Student: The target is a WhiB family transcriptional regulator from Streptomyces.

Target sequence: MSETRGIATAQMPNWRTLAACADVVDPDVMFPKPSDAAGTARAKAVCSHCPVRDLCLADALADEGGKTKDRRHGVLGGLTPAQRYGLYNRLRMRQKKQAAA

Starting minibinder: MTRVERIIAEFVERVERFFEENAGEPSPEFHADHVGEEQRGVRRSVPADASPEEEHELMRLLKRAGVEAFREIPRRLAA

Modelled complex:
Amino acid sequence: MSETRGIATAQMPNWRTLAACADVVDPDVMFPKPSDAAGTARAKAVCSHCPVRDLCLADALADEGGKTKDRRHGVLGGLTPAQRYGLYNRLRMRQKKQAAA
Amino acid sequence: MTRVERIIAEFVERVERFFEENAGEPSPEFHADHVGEEQRGVRRSVPADASPEEEHELMRLLKRAGVEAFREIPRRLAA
Repeated sequence: MSETRGIATAQMPNWRTLAACADVVDPDVMFPKPSDAAGTARAKAVCSHCPVRDLCLADALADEGGKTKDRRHGVLGGLTPAQRYGLYNRLRMRQKKQAAA
Repeated sequence: MTRVERIIAEFVERVERFFEENAGEPSPEFHADHVGEEQRGVRRSVPADASPEEEHELMRLLKRAGVEAFREIPRRLAA
């Protein structure tokens, strides 16, 4: 009775293989220089069409943990290293407030 | 060969070995999960003395090698 949403799991690809950046000709497009606004926009555009963008972002944040901004690399889940560091800080502050309550 | 190039070569070798050892497994998900876990292992094993620039180069090349590995899964399973 659970099969209506159950795509045949043996044939379902891993979420990583569904990522839009796995289809790009040159994966280096996901690693623009910080000063390259056009390159950053291109990388974000790849992520904007990605069916697993949110999973990719969550995976990146979990893997990066508390790394500083200069230890984060590439546009992942639609966000630059600086944006992911900012998001990490916002989530950390929210968790601290919840734990203190 | 740079340290980054060596790390990437070893990643590729481990991924290829896993494909060979598990050639009978038909699930693309199984193989893709392993590539993803190998990538995570490299990211978590970055040398402590790596400069930000060296780490950036490693992450760039790891992404490229990972994408190439993901693309090989359907070709190898079809063979």

Tutor: All structures and binding changes here are computed predictions, not measurements.

Student: Which way does E29F+R40H+R43K+R64L shift the binder's affinity?

Tutor: Downward; predicted affinity drops sharply. In the starting binder, E29 rests against target P13 and N14, R40 sits near the like-charged target R16, and R43 and R64 form salt bridges to target D63 and D28, respectively. The variant has no reliable pose, so its contacts are unknown, though leucine cannot replace a salt bridge. The start remains the baseline.

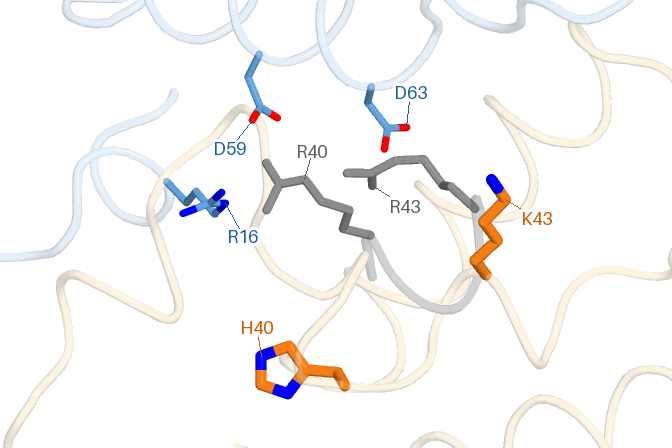
R43K and R40H overlaid on the earlier pose near target R16, D59 and D63, with old side chains gray, new ones orange and target residues blue. These views use one predicted model apiece and draw its polar contacts as dashes; some don't hold up in repeat predictions, and the text doesn't count them.

Student: For E29D+G36A+R43H, does binding move in either direction?

Tutor: No real change is predicted, so the baseline stays. In the binder's second helix, D29 keeps the contacts with target P13 and N14, and A36 leans on target R16, which glycine only grazed. Binder H43 trades the salt bridge to target D63 for a hydrogen bond.

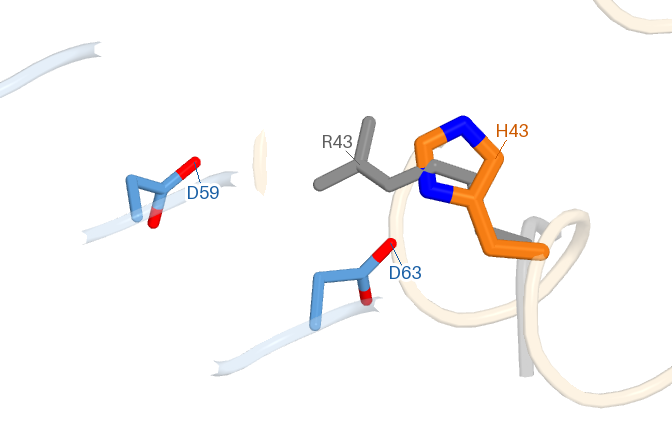
R43H beside target D59 and D63.

Student: Is H31Y+D33S+K63H+P74R worth making?

Tutor: Probably, yes; a gain in binding is predicted. In the binder's third helix, H63 keeps lysine's contacts with target C21 and F31 and adds P27 and M30. Binder R74, where proline had no stable contact, pairs with target D23, lies against T17 and hydrogen-bonds to its backbone. Binder position 31 remains out of steady contact, and 33 grazes target P13 instead of N14. The compact ring and new charge pair are plausible causes, though neither is isolated. All four mutations enter the baseline.

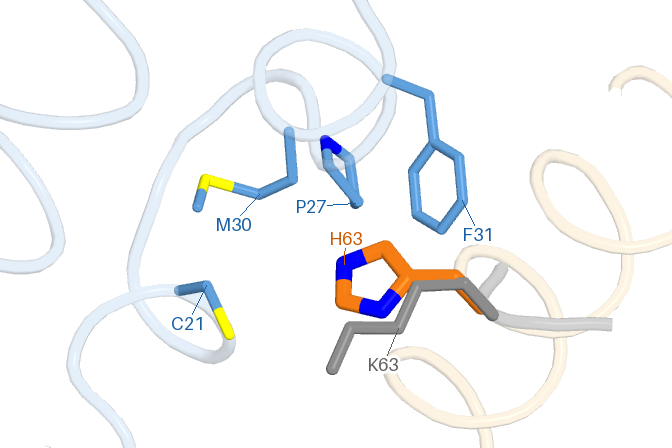
K63H among target C21, P27, M30 and F31.

Student: Should A50L+H63W+R64K+V67F be avoided?

Tutor: Yes, predicted binding falls steeply. The binder's loop residue 50 loses its backbone hydrogen bond with target R71. Binder K64 touches target P27 but lacks arginine's salt bridges to D26 and D28. Binder W63 keeps histidine's partners, while F67 shifts from target A22 and P27 to C21 and A22. Lost charge pairing and crowding by larger rings may both matter.

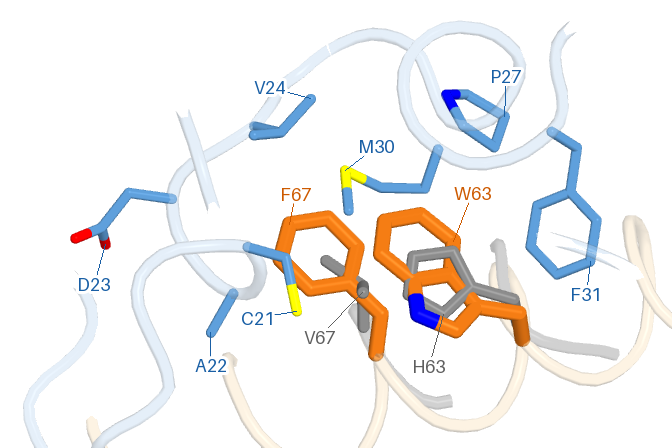
H63W and V67F with target C21, A22, D23, V24, P27, M30 and F31.

Student: How does E13A+G36V+A50F affect the bound state?

Tutor: Its predicted stability is about the same, so nothing carries forward. Binder V36 gains packing against target R16, and F50 retains the backbone hydrogen bond with target R71, but binder H63 loses touch with target C21. Position 13, in the binder's first helix, has no lasting contact either way.

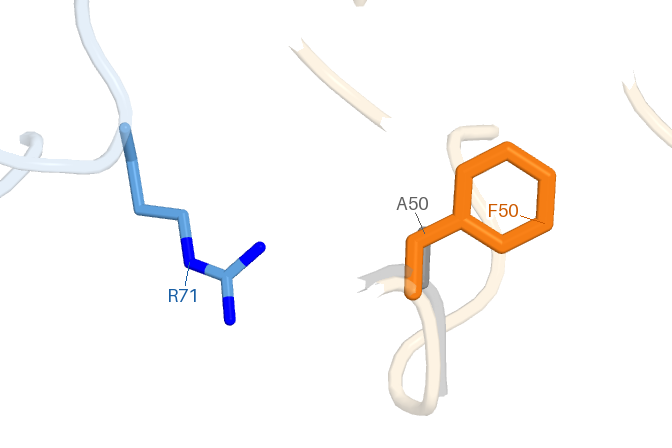
A50F next to target R71.

Student: Where does affinity go with S33D+A50F+H63M?

Tutor: Downward; it likely drops. Binder M63 holds target M30 and F31 but lets go of C21 and P27, suggesting that a flexible chain covers this patch less well than histidine's ring. Binder D33 loses a faint contact with target P13, and F50 keeps its backbone bond. A salt bridge from binder R44 to target D63 appears, apparently without compensating.

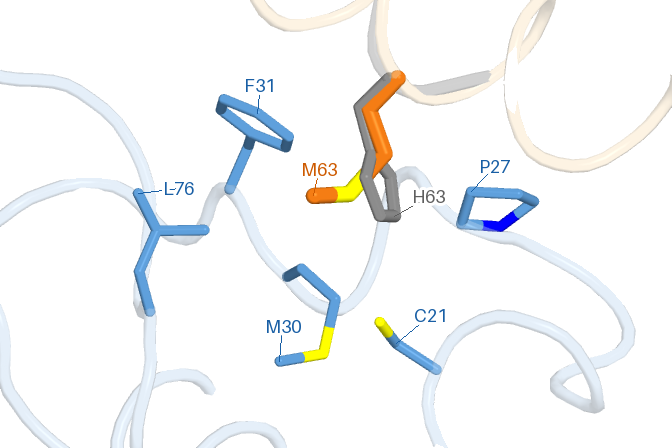
H63M with target C21, P27, M30, F31 and L76.

Student: For E29L+A32Y+S33H+H63W, which way does binding change?

Tutor: Downward: modelled binding deteriorates greatly. Binder L29 keeps target P13 but loses N14, binder Y32 moves from target N14 to T17, and binder H33 has no steady partner. Binder W63 loses target M30, and nearby binder V67 loses target A22. Tryptophan may be too bulky here, but both helices are disturbed.

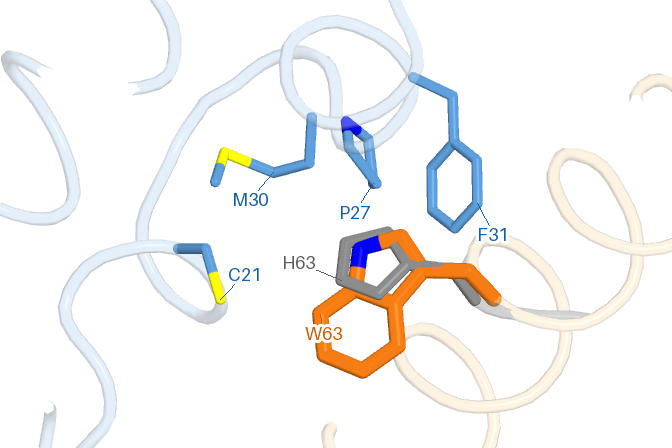
H63W against target C21, P27, M30 and F31.

Student: I'm thinking about A32S+R40Y+H56V+V67F. Worth it?

Tutor: Probably not; binding is predicted to fall a long way, with no dependable pose. In the baseline, binder A32 touches target N14, R40 pairs with target D59 and D63, H56 lies against target F31 and H73, and V67 meets target A22 and P27. Removing a ring at 56 or adding one at 67 could spoil the fit, but the cause is unresolved.

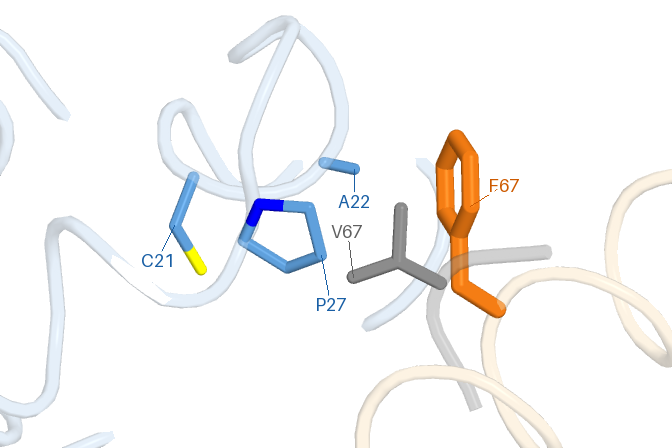
V67F near target C21, A22 and P27.

Student: Is H63W+V67I+F70L something to avoid?

Tutor: Yes, binding is expected to drop. Binder W63 keeps histidine's contacts and reaches target L76, I67 retains target A22 and P27, and L70 keeps target R16 but loses T17. Binder E55 also gains a hydrogen bond to target H73. These contacts don't readily explain the decline; touching more residues need not mean fitting better.

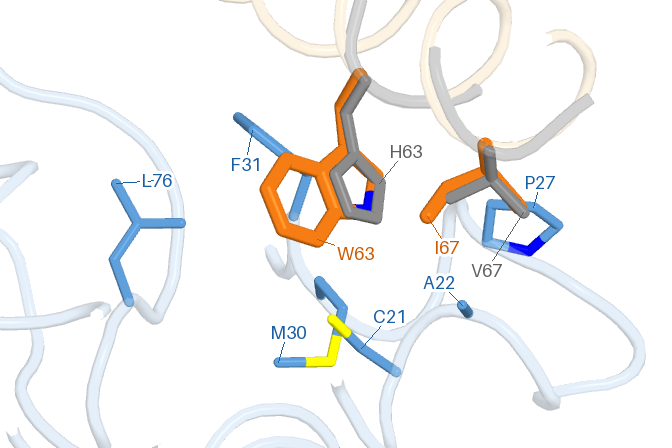
H63W and V67I with target C21, A22, P27, M30, F31 and L76.

Student: What does R40A+E55M+V67I do to the bound state?

Tutor: It is essentially unaltered in the prediction, and the baseline stands. Binder A40 sheds arginine's repulsion with target R5 and R16 along with its salt bridges to D59 and D63, which may cancel out. Binder M55 swaps a salt bridge with target R71 for packing, and the slightly larger I67 adds target C21.

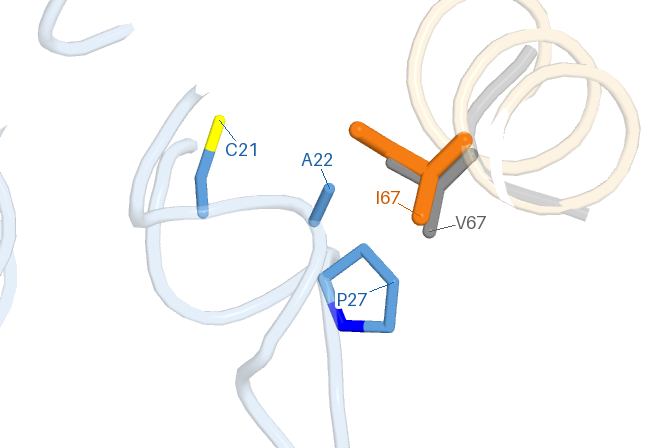
V67I beside target C21, A22 and P27.

Student: In which direction does R43Q+E55K+R60F+R71Y shift affinity?

Tutor: Downward; affinity likely plunges, and no pose is trustworthy. The mutations remove the charges pairing binder R43 with target D63, E55 with target R71, and R60 with target D28. The binder's own R71, which hydrogen-bonds to the backbone of target A22 and V24, goes too. Losing so much polar complementarity is a plausible cause.

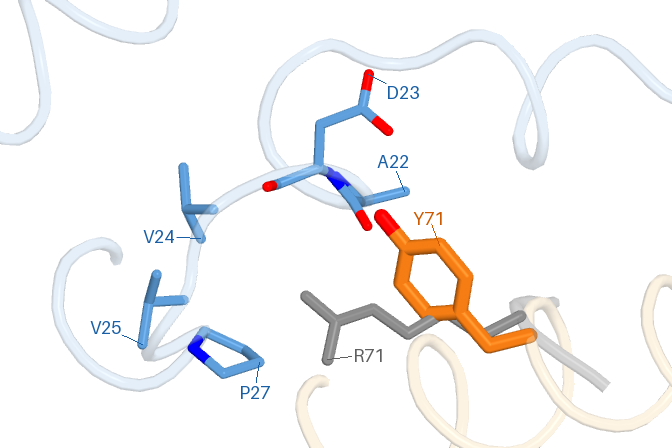
R71Y overlaid on the earlier pose, with target A22, D23, V24, V25 and P27.

Student: For G36P+R64M+R71L, what is the direction of any change?

Tutor: Downward: predicted binding is far weaker, again without a credible pose. Methionine cannot reproduce binder R64's salt bridges to target D26 and D28, nor can leucine's side chain donate binder R71's hydrogen bonds. Proline at binder position 36, near target R16, may also distort the second helix.

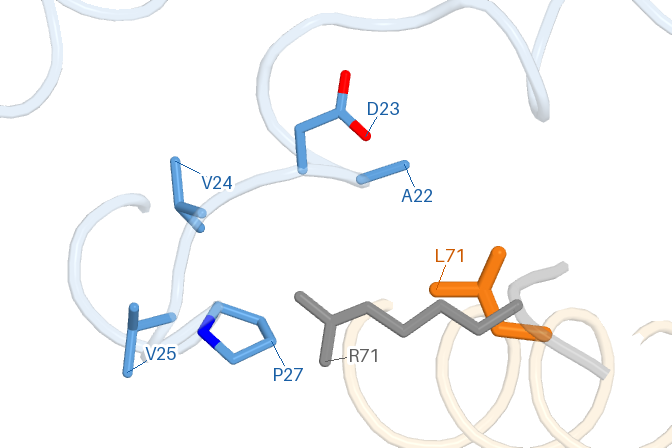
R71L placed on the earlier pose beside target A22, D23, V24, V25 and P27.

Student: Would G36V+R40D+A50F be worthwhile?

Tutor: Probably, yes; stronger binding is predicted. Binder D40 gives up arginine's bridges to target D59 and D63, but turns repulsion with target R16 into a salt bridge. Binder V36 packs against that same arginine, and F50 keeps the backbone bond with target R71. Since G36V and A50F are neutral alongside E13A, the charge reversal seems the likeliest contributor, perhaps with valine's help. All three join the baseline.

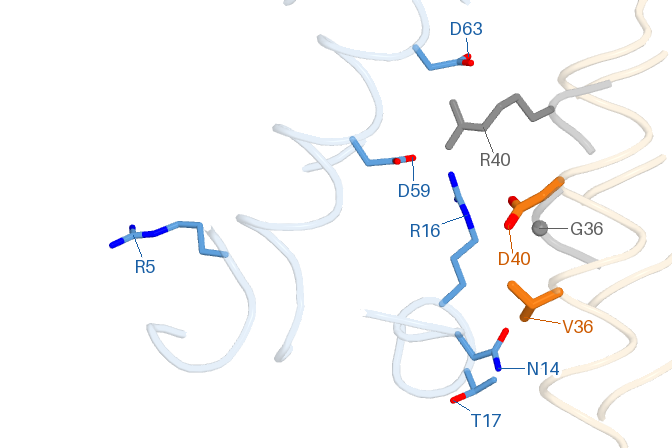
R40D and G36V with target R5, N14, R16, T17, D59 and D63.

Student: Should I steer clear of E29Q+F70G+L77A?

Tutor: No, it boosts predicted binding and becomes the baseline. Binder E29 has no steady contact by now, and Q29 only brushes target T17. Binder G70 loses phenylalanine's contact, which in the preceding baseline is with target A22, and binder position 77 has no stable partner before or after. The contacts don't explain this gain.

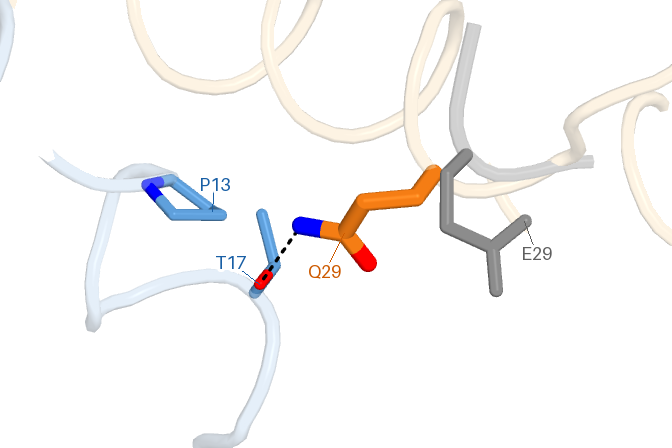
E29Q near target P13 and T17.

Student: How would you characterise the impact of F50Y+P52E+H63M on the bound state?

Tutor: The modelled complex is strongly destabilised. Binder Y50 retains the backbone bond. Binder E52 still meets target D70 and R71, but puts a negative charge beside that aspartate. Binder M63 gains target M30 while losing histidine's packing and backbone hydrogen bond with target C21. Repulsion may compound the loss of C21, which the earlier methionine variant also shows.

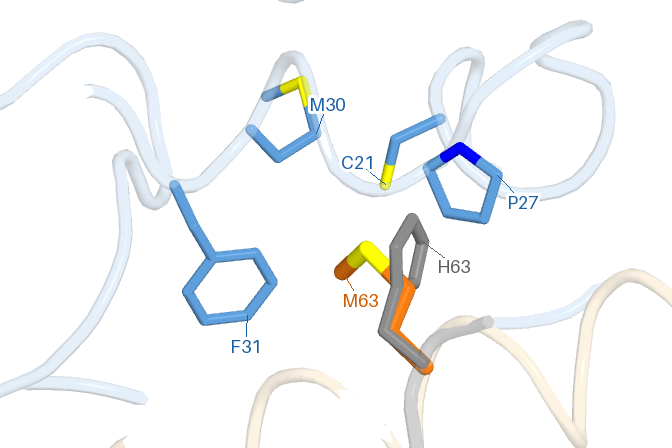
H63M among target C21, P27, M30 and F31.

Student: Which way does R60K+R64K+R71Q move affinity?

Tutor: Downward; a large drop is expected. Binder K60 and K64 still touch target F31 and P27, respectively, but the salt bridges to target D26 and D28 vanish. Binder Q71 merely grazes target V24, where arginine bonded to the backbone of V24 and V25. Positive charge alone seems insufficient; arginine's reach and broad hydrogen-bonding tip may be what this surface needs.

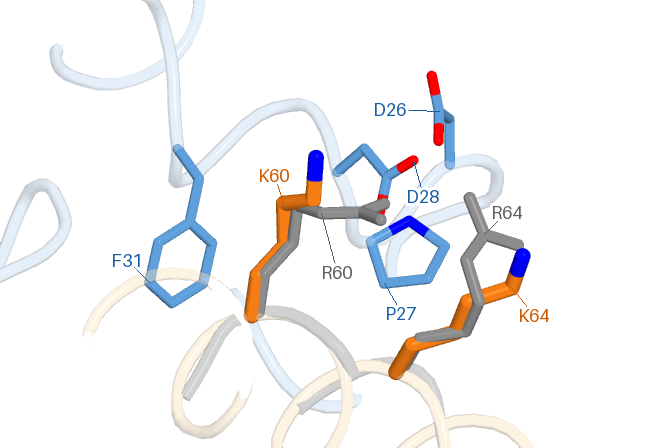
R60K and R64K with target D26, P27, D28 and F31.

Student: For R44W+F50Q+R71Q, how does binding change, if at all?

Tutor: It is predicted to deteriorate severely, leaving no reliable pose. In the baseline, binder R44 has no steady contact, F50 makes the backbone bond with target R71, and binder R71 bonds to target V24 and V25. Every variant replacing binder R71 fares much worse, which implicates it, though it never changes alone.

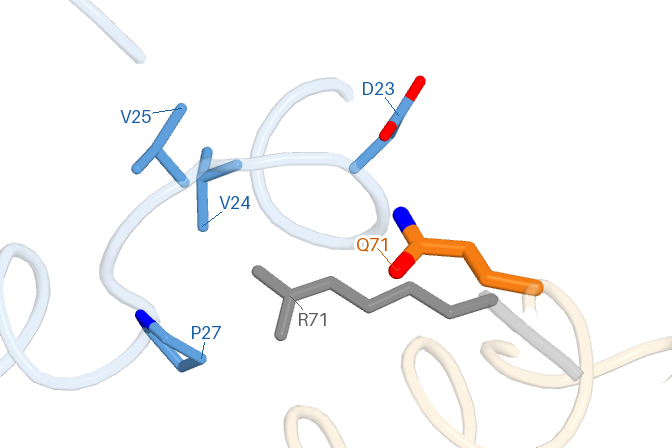
R71Q overlaid on the earlier pose near target D23, V24, V25 and P27.

Student: Which design comes out best overall?

Tutor: The one combining H31Y+D33S+K63H+P74R, G36V+R40D+A50F and E29Q+F70G+L77A. It is predicted to bind far better than the start, with a confidently modelled interface.

Final sequence: MTRVERIIAEFVERVERFFEENAGEPSPQFYASHVVEEQDGVRRSVPADFSPEEEHELMRLLHRAGVEAGREIRRRAAA

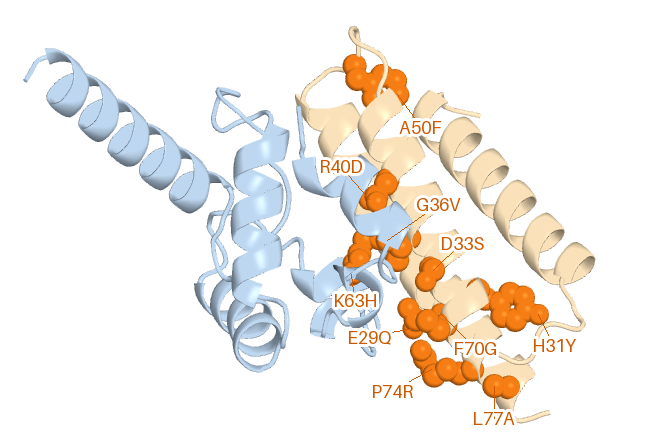
The final complex, with the target pale blue, the binder pale orange and side chains that differ from the start as orange spheres.

Student: So what does this target want from a binder?

Tutor: The predictions favor a third helix that combines arginines with close packing. Binder R60, R64 and R74 pair with the acidic target residues D28, D26 and D23, while binder R71 bonds to the neighbouring backbone. Compact binder H63 and V67 cover target C21, A22, P27 and F31, and binder H56 and M59 lie against target F31 and H73. Binder P52, E55 and the backbone bond at position 50 hold the region around target R71. On the second helix, the favored arrangement is an acid at 40 and a small hydrophobic residue at 36, both facing target R16.

The predictions disfavor variants that replace binder arginines 60, 64 or 71, even where lysine preserves the charge, or that carry tryptophan or methionine at 63, phenylalanine at 67, or an acid beside target D70. Because the mutations come in groups, each of these preferences is an inference.